# Side-chain chemistry of a minibinder against an FMN reductase

How does a small protein hold on to a surface where greasy side chains lie right beside charged ones? It has to cover the first kind without leaving the second short of water or partners. That is the problem posed by a patch of helices and strands on our target, the FMN reductase (NADPH) of a Methylococcales bacterium. Every structure and outcome here is a model's prediction, and none has been checked at the bench.

Here is the target: MSHVVAIAGSISANSKSNELLKFALWHVEASGFSTKIFSLRDMLSNILLADTAKENLYLKQVTEHLNRADAVIISIPFSKATNRSALKIFLEFLPKKALAGKIVLAIATGESQGHLLTINEVLKPVLLELGAIQVLGGLYVSEEQVERDKRGQLLLDKNAQFRFDEKVGELEGKLLQQLDRVAV

And here is the starting minibinder, 64 residues long: MSFNDMLEVMFRLARQGKAQLLDHERDDSGDEPVETYTFLHDNDIVTVTIRGDETFLELRDAND

A model of the two together, with the target as the first chain:
Amino acid sequence: MSHVVAIAGSISANSKSNELLKFALWHVEASGFSTKIFSLRDMLSNILLADTAKENLYLKQVTEHLNRADAVIISIPFSKATNRSALKIFLEFLPKKALAGKIVLAIATGESQGHLLTINEVLKPVLLELGAIQVLGGLYVSEEQVERDKRGQLLLDKNAQFRFDEKVGELEGKLLQQLDRVAV
Amino acid sequence: MSFNDMLEVMFRLARQGKAQLLDHERDDSGDEPVETYTFLHDNDIVTVTIRGDETFLELRDAND
Repeated sequence: MSHVVAIAGSISANSKSNELLKFALWHVEASGFSTKIFSLRDMLSNILLADTAKENLYLKQVTEHLNRADAVIISIPFSKATNRSALKIFLEFLPKKALAGKIVLAIATGESQGHLLTINEVLKPVLLELGAIQVLGGLYVSEEQVERDKRGQLLLDKNAQFRFDEKVGELEGKLLQQLDRVAV
Repeated sequence: MSFNDMLEVMFRLARQGKAQLLDHERDDSGDEPVETYTFLHDNDIVTVTIRGDETFLELRDAND
């Protein structure tokens, strides 16, 4: 069965990009793929700050799930360089070629498409060392397109909804194509 | 499936035994009915609100 790993790259519990990541992962899960999510917040609590045997077990779980994965979805934190640096450090703990042969979908929120390109300058060397050949076109959503109402409910505008559907559908389509090519 | 199909996604996960419907409320006091569904998925409490033809989503940690 195809497996999808999600990496929630924001420290914030209420990050819009982490929520979009979860919504995308739930669509994938409902379509019959197995899924696993890991978060930078948990990593900081259990790996970077603890410096214990627990650190080794968490990284072992991440590595085992990545070895099984056909795709990785990564949420990239909006406008916080500290969060992006912590995400880079986490990715650098992974073994070489951990992303080899995998479909990678990035999800980001920000003011413009240029924010995604700037983020890639920080992450691109790490992703290349991990074996990522190409990031599957990113799901970029501006802050105006992803808002919370006064009850805390998340609302995507129509263009953001269309892009979400397009990118999640593309990921699922490529996963199905990959199953056909490696079917036993 | 679309983003506006998130209620269908959550019901599908519930049918698969991966989520649990916790509550359903309907409020007819306004101009349009408002339907609210609450699910548990792992440690996430997921609230799906249908207002007219729009779907609104809220996530919170079940342990908070």

Each mutant is made from the current lead, the best design so far, and compared with it.

1. We begin with R51E, on the binder's third strand. We cannot say what R51 touches, because the starting design has no reliable placement on the target. The mutant scores above the start and becomes the current lead. E51 forms a salt bridge with target R151, so reversing the charge plausibly turns a repulsion into an attraction.

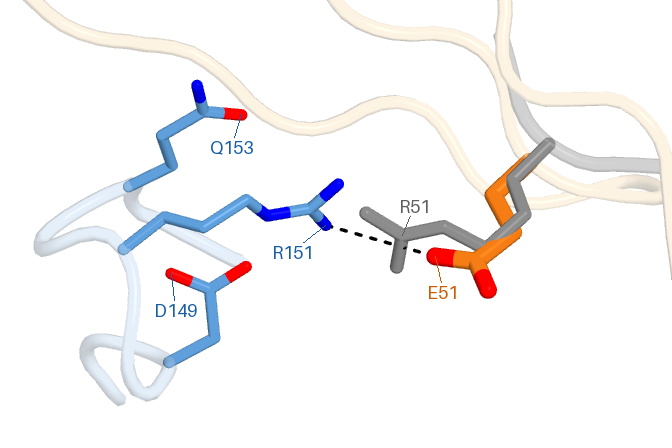
R51E near target D149, R151 and Q153, with the old side chain in gray, the new one in orange and target residues in blue. Here and below, any dashes link polar atoms that lie close in one sampled model; the discussion ignores those that don't recur across predictions.

2. On the second strand, binder H41 rests against target W26 and hydrogen-bonds to target E29. The change is H41Y. This mutant scores far below the lead, and we leave it. Its position on the target becomes uncertain, so there are no new contacts to read. Perhaps the larger ring cannot fit beside the tryptophan.

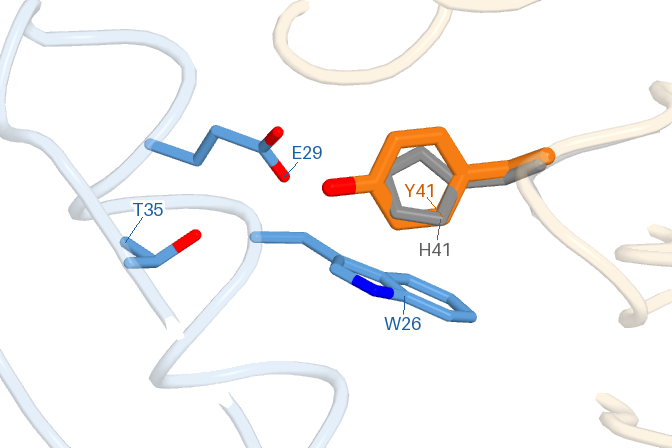
H41Y laid onto the earlier design's pose, with target W26, E29 and T35.

3. H41K replaces that same histidine, with its contacts to target W26 and E29. Lysine scores above the lead and is kept. It still lies against W26 and now makes a salt bridge with E29. Its flexible hydrocarbon stem and charged tip probably suit this pair of neighbors. The gain comes although binder E51 loses its bridge to target R151, and binder L59 its contact with target E19.

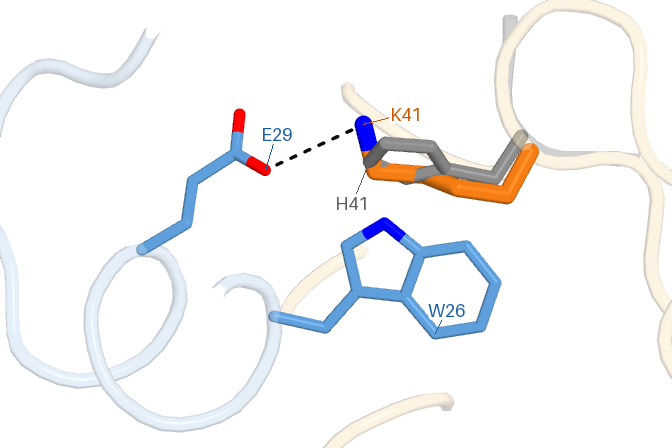
H41K with target W26 and E29.

4. Now take L57F, on the fourth strand. Binder L57 touches target F23 and shares a backbone hydrogen bond with target L154. The mutant scores above the current lead and replaces it. F57 keeps both interactions and also packs against L154, suggesting that the ring fills this hydrophobic space more fully. The E51 bridge and the L59 contact return, and binder F56 reaches target D149.

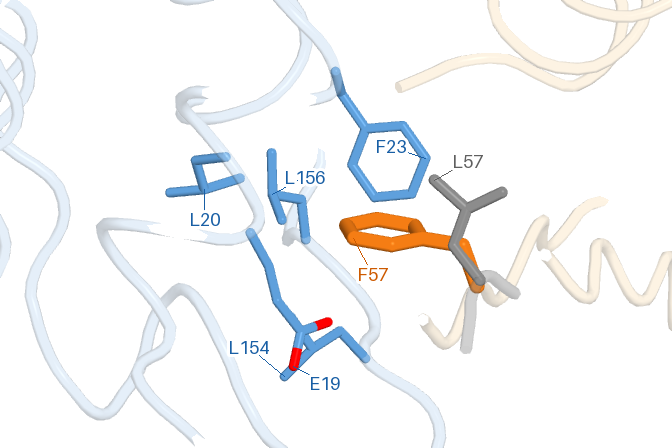
L57F among target E19, L20, F23, L154 and L156.

5. Next door, binder F56 lies across target D149, Q153 and L155, and F56Y gives it a hydroxyl. The two designs score about level, so phenylalanine stays. Tyrosine touches the same residues, and its hydroxyl appears to add nothing.

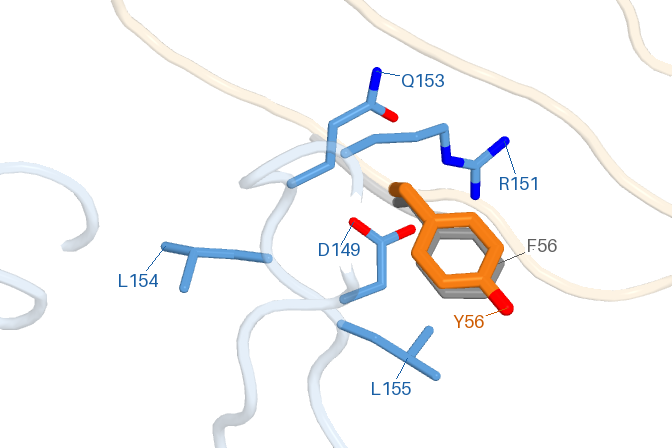
F56Y beside target D149, Q153 and L155.

6. E51P puts proline in place of the binder glutamate that pairs with target R151. The result falls far below the lead and is dropped. P51 has no lasting target contact. Binder E54 lets go of target L155 and binder F56 of target D149, though binder S2 gains a backbone hydrogen bond to target H27. Mutant 3 tolerates losing the same bridge, so the likelier trouble is that proline, with its constrained backbone and missing amide hydrogen, distorts the sheet.

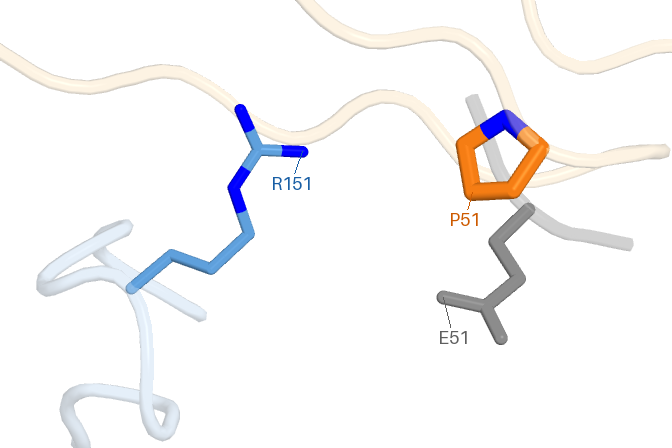
E51P with target R151.

7. In the binder's first helix, Q16 hydrogen-bonds to the backbone of target A30. With Q16E, the score is essentially unchanged, and the lead stands. Glutamate finds no stable partner on the target, while binder D44 picks up a contact with target K22. The hydrogen bond seems dispensable, or else the new contact offsets its loss.

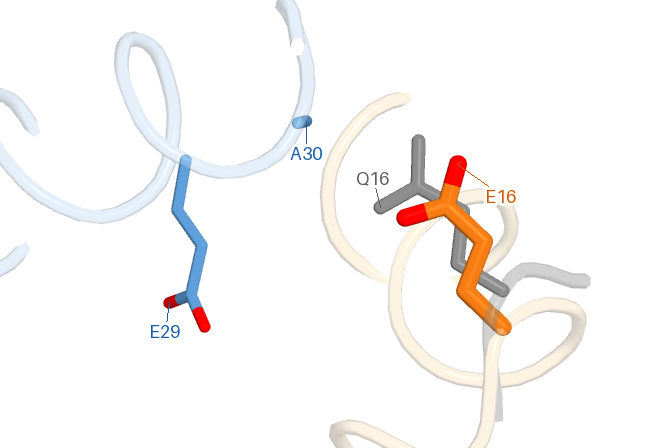
Q16E near target E29 and A30.

8. Back on the fourth strand, L59I reshapes a binder leucine that touches target E19, K22, F23 and W26. Isoleucine scores above leucine, and we carry it forward. It sits against E19, K22 and W26, and adds a backbone hydrogen bond to E19. Side chains branched close to the backbone favor strands, which may help position that bond.

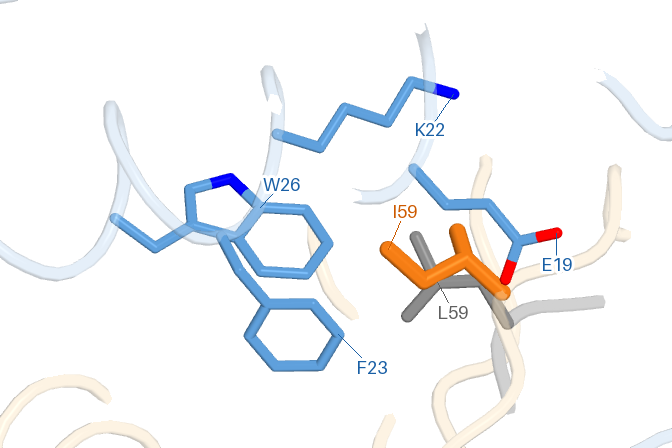
L59I among target E19, K22, F23 and W26.

9. This mutant combines K41T and E58R. Binder K41 lies on target W26 and pairs with target E29, while binder E58 touches target Q153. Together the changes score below the lead, and neither is kept. T41 retains W26 but loses the salt bridge; binder K18 pairs with E29 instead, and binder Q16 loses its hydrogen bond. R58 keeps Q153, bridges to target E19 and hydrogen-bonds to target N14 and the backbone of target G152, but it also approaches the positive target R148. Either the lost bridge or that repulsion could be responsible.

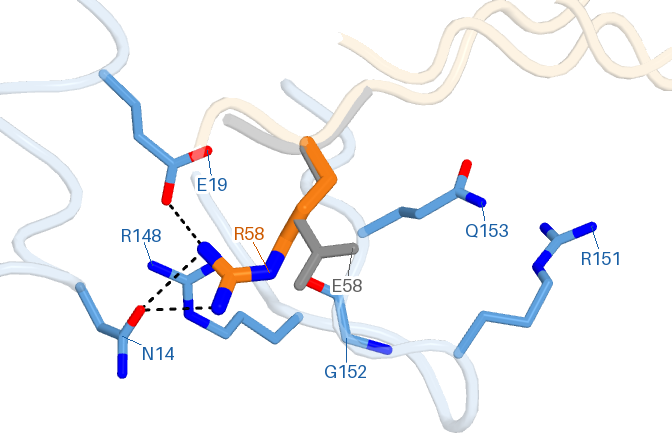
E58R with target N14, E19, R148, G152 and Q153.

10. E58N changes only the binder glutamate that leans on target Q153. It scores on a par with the lead, so E58 remains. Asparagine holds that contact and adds a hydrogen bond to the backbone of target G152. Such a bond may do little more than replace one made with water.

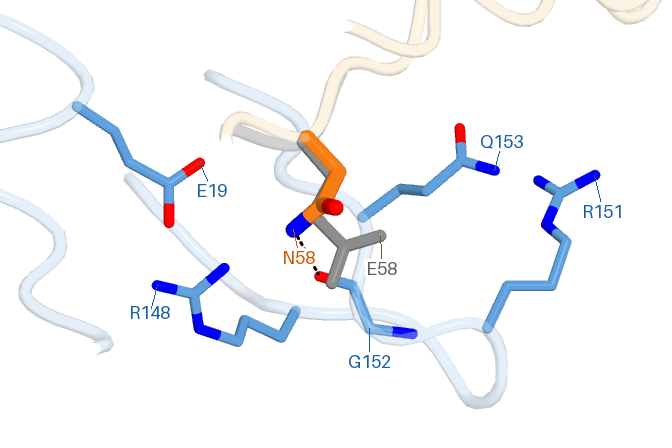
E58N near target R148, G152 and Q153.

11. Consider Q16M together with V46A. Binder Q16 has its hydrogen bond to the backbone of target A30, and binder V46, on the third strand, touches target W26. Scoring above the lead, this pair is carried forward. M16 only grazes target E29 and A30, A46 still meets W26, and binder K18 gains a salt bridge with E29. Alanine might give the tryptophan more room, or methionine might let K18 reposition; we cannot credit either change alone.

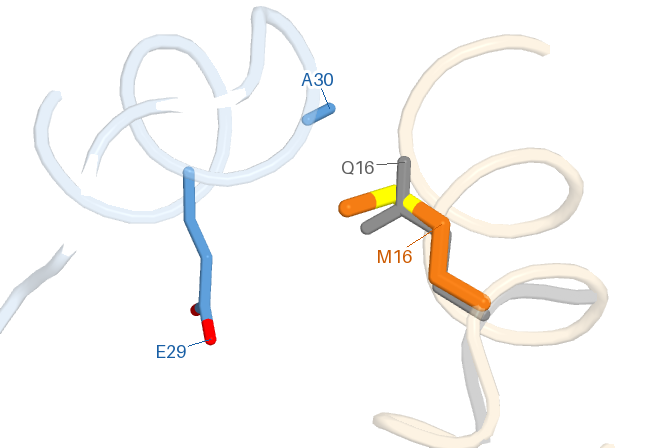
Q16M near target E29 and A30.

12. Binder E54, on the fourth strand, rests on target L155. What happens with E54W? The score hardly moves, and we stay with glutamate. Tryptophan touches both L155 and target K158, but the added contact may be too exposed to count for much.

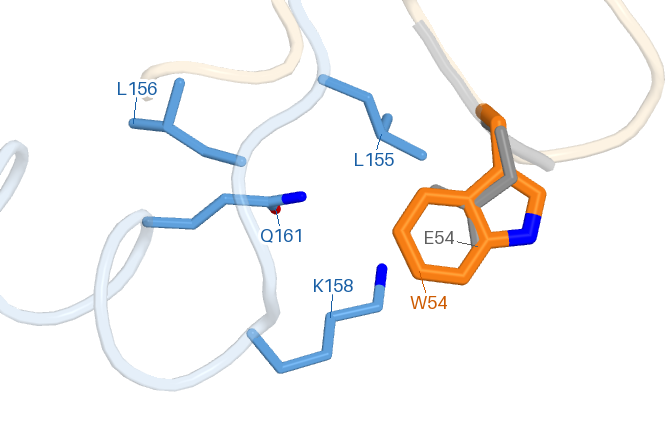
E54W with target L155, L156, K158 and Q161.

13. F57L restores the original leucine. In the current lead, binder F57 contacts target E19, L154 and L156, and its backbone bonds to that of L154. Leucine scores below the lead, so the ring stays. L57 keeps the backbone bond, but its side chain meets only target F23, and binder V9 loses its own contact with F23. As with mutant 4, the larger side chain seems to fill this space better.

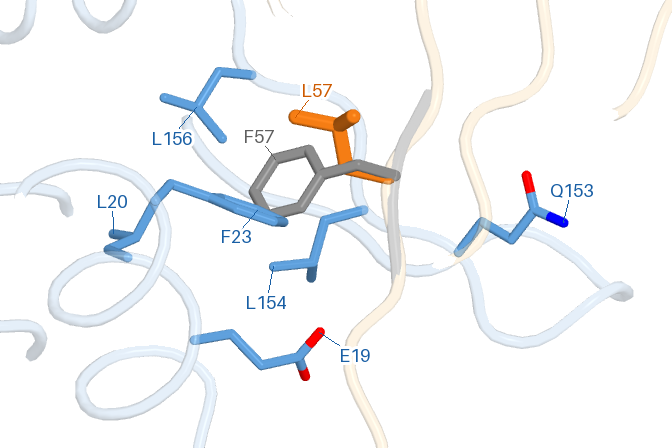
F57L among target E19, F23, L154 and L156.

14. We revisit F56Y in the current lead, where binder F56 still covers target D149, Q153 and L155. The mutant scores neither above nor below the lead to any clear degree, and is not kept. Its contacts are the same, again suggesting that the ring does the work with or without a hydroxyl.

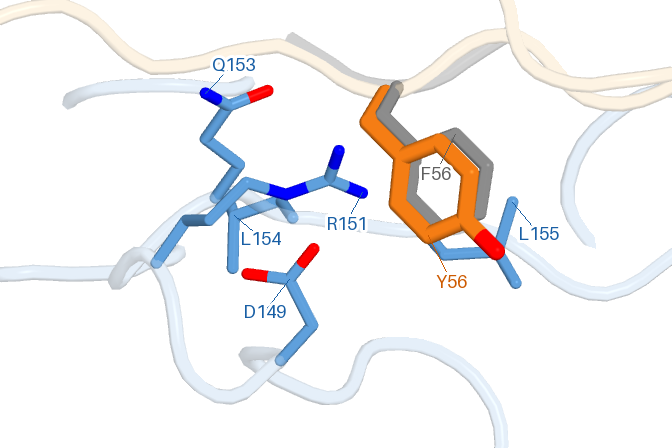
F56Y with target D149, R151, Q153, L154 and L155.

15. Here V34T comes with E58R. Binder V34, on the second strand, just brushes target R151, and binder E58 touches target Q153. The pair scores about even with the lead, which stays in place. T34 remains marginal. R58 hydrogen-bonds to target N14 and lies against target G152 and Q153, again near the like charge of target R148, while binder F57 loses target E19. Gains and losses may cancel. This casts suspicion on K41T in mutant 9, though neither mutant isolates a change.

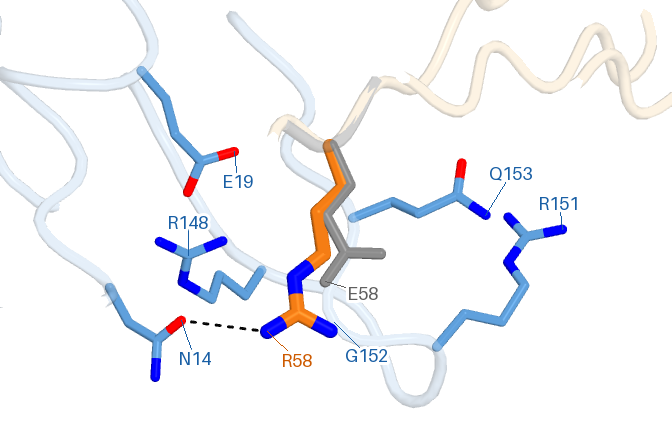
E58R beside target N14, E19, R148, G152 and Q153.

The best design overall is mutant 11, which carries Q16M, H41K, V46A, R51E, L57F and L59I. It scores far above the start, and its interface is predicted with confidence.

Its sequence is: MSFNDMLEVMFRLARMGKAQLLDHERDDSGDEPVETYTFLKDNDIATVTIEGDETFFEIRDAND

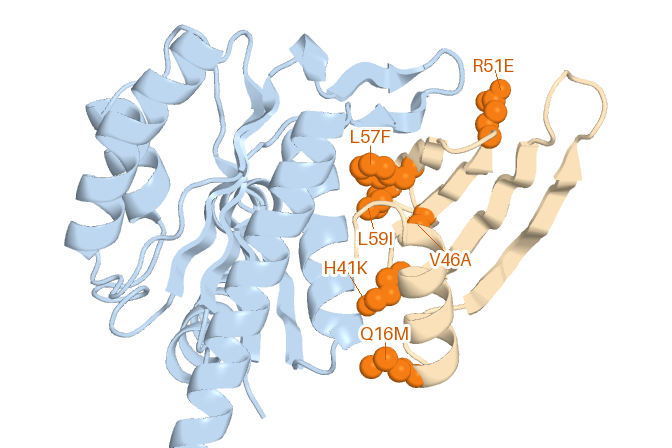
The whole final complex, with the target in pale blue, the binder in pale orange and side chains that differ from the start as orange spheres.

So what does this target want? The predictions favor a hydrophobic cover for the helix bearing target F23 and W26, supplied by binder F3, M6, V9, M10, L13, A46 and I59, although most of these positions are never varied. They also favor a strand that pairs with the backbone of target L154. Along that binder strand, phenylalanine is preferred to leucine at 57, isoleucine is preferred to leucine at 59, and either phenylalanine or tyrosine serves at 56.

Around this core, the predictions favor complementary charges: glutamate at binder 51 for target R151, and lysine at binder 41 to lie along target W26 and reach E29. Binder K18 and D44 add bridges to target E29 and K22, respectively. Binder M16 and A46 are supported only as a pair. The changes to avoid are, above all, proline at 51 and tyrosine at 41, while extra contacts from binder positions 54 and 58 bring no clear predicted benefit.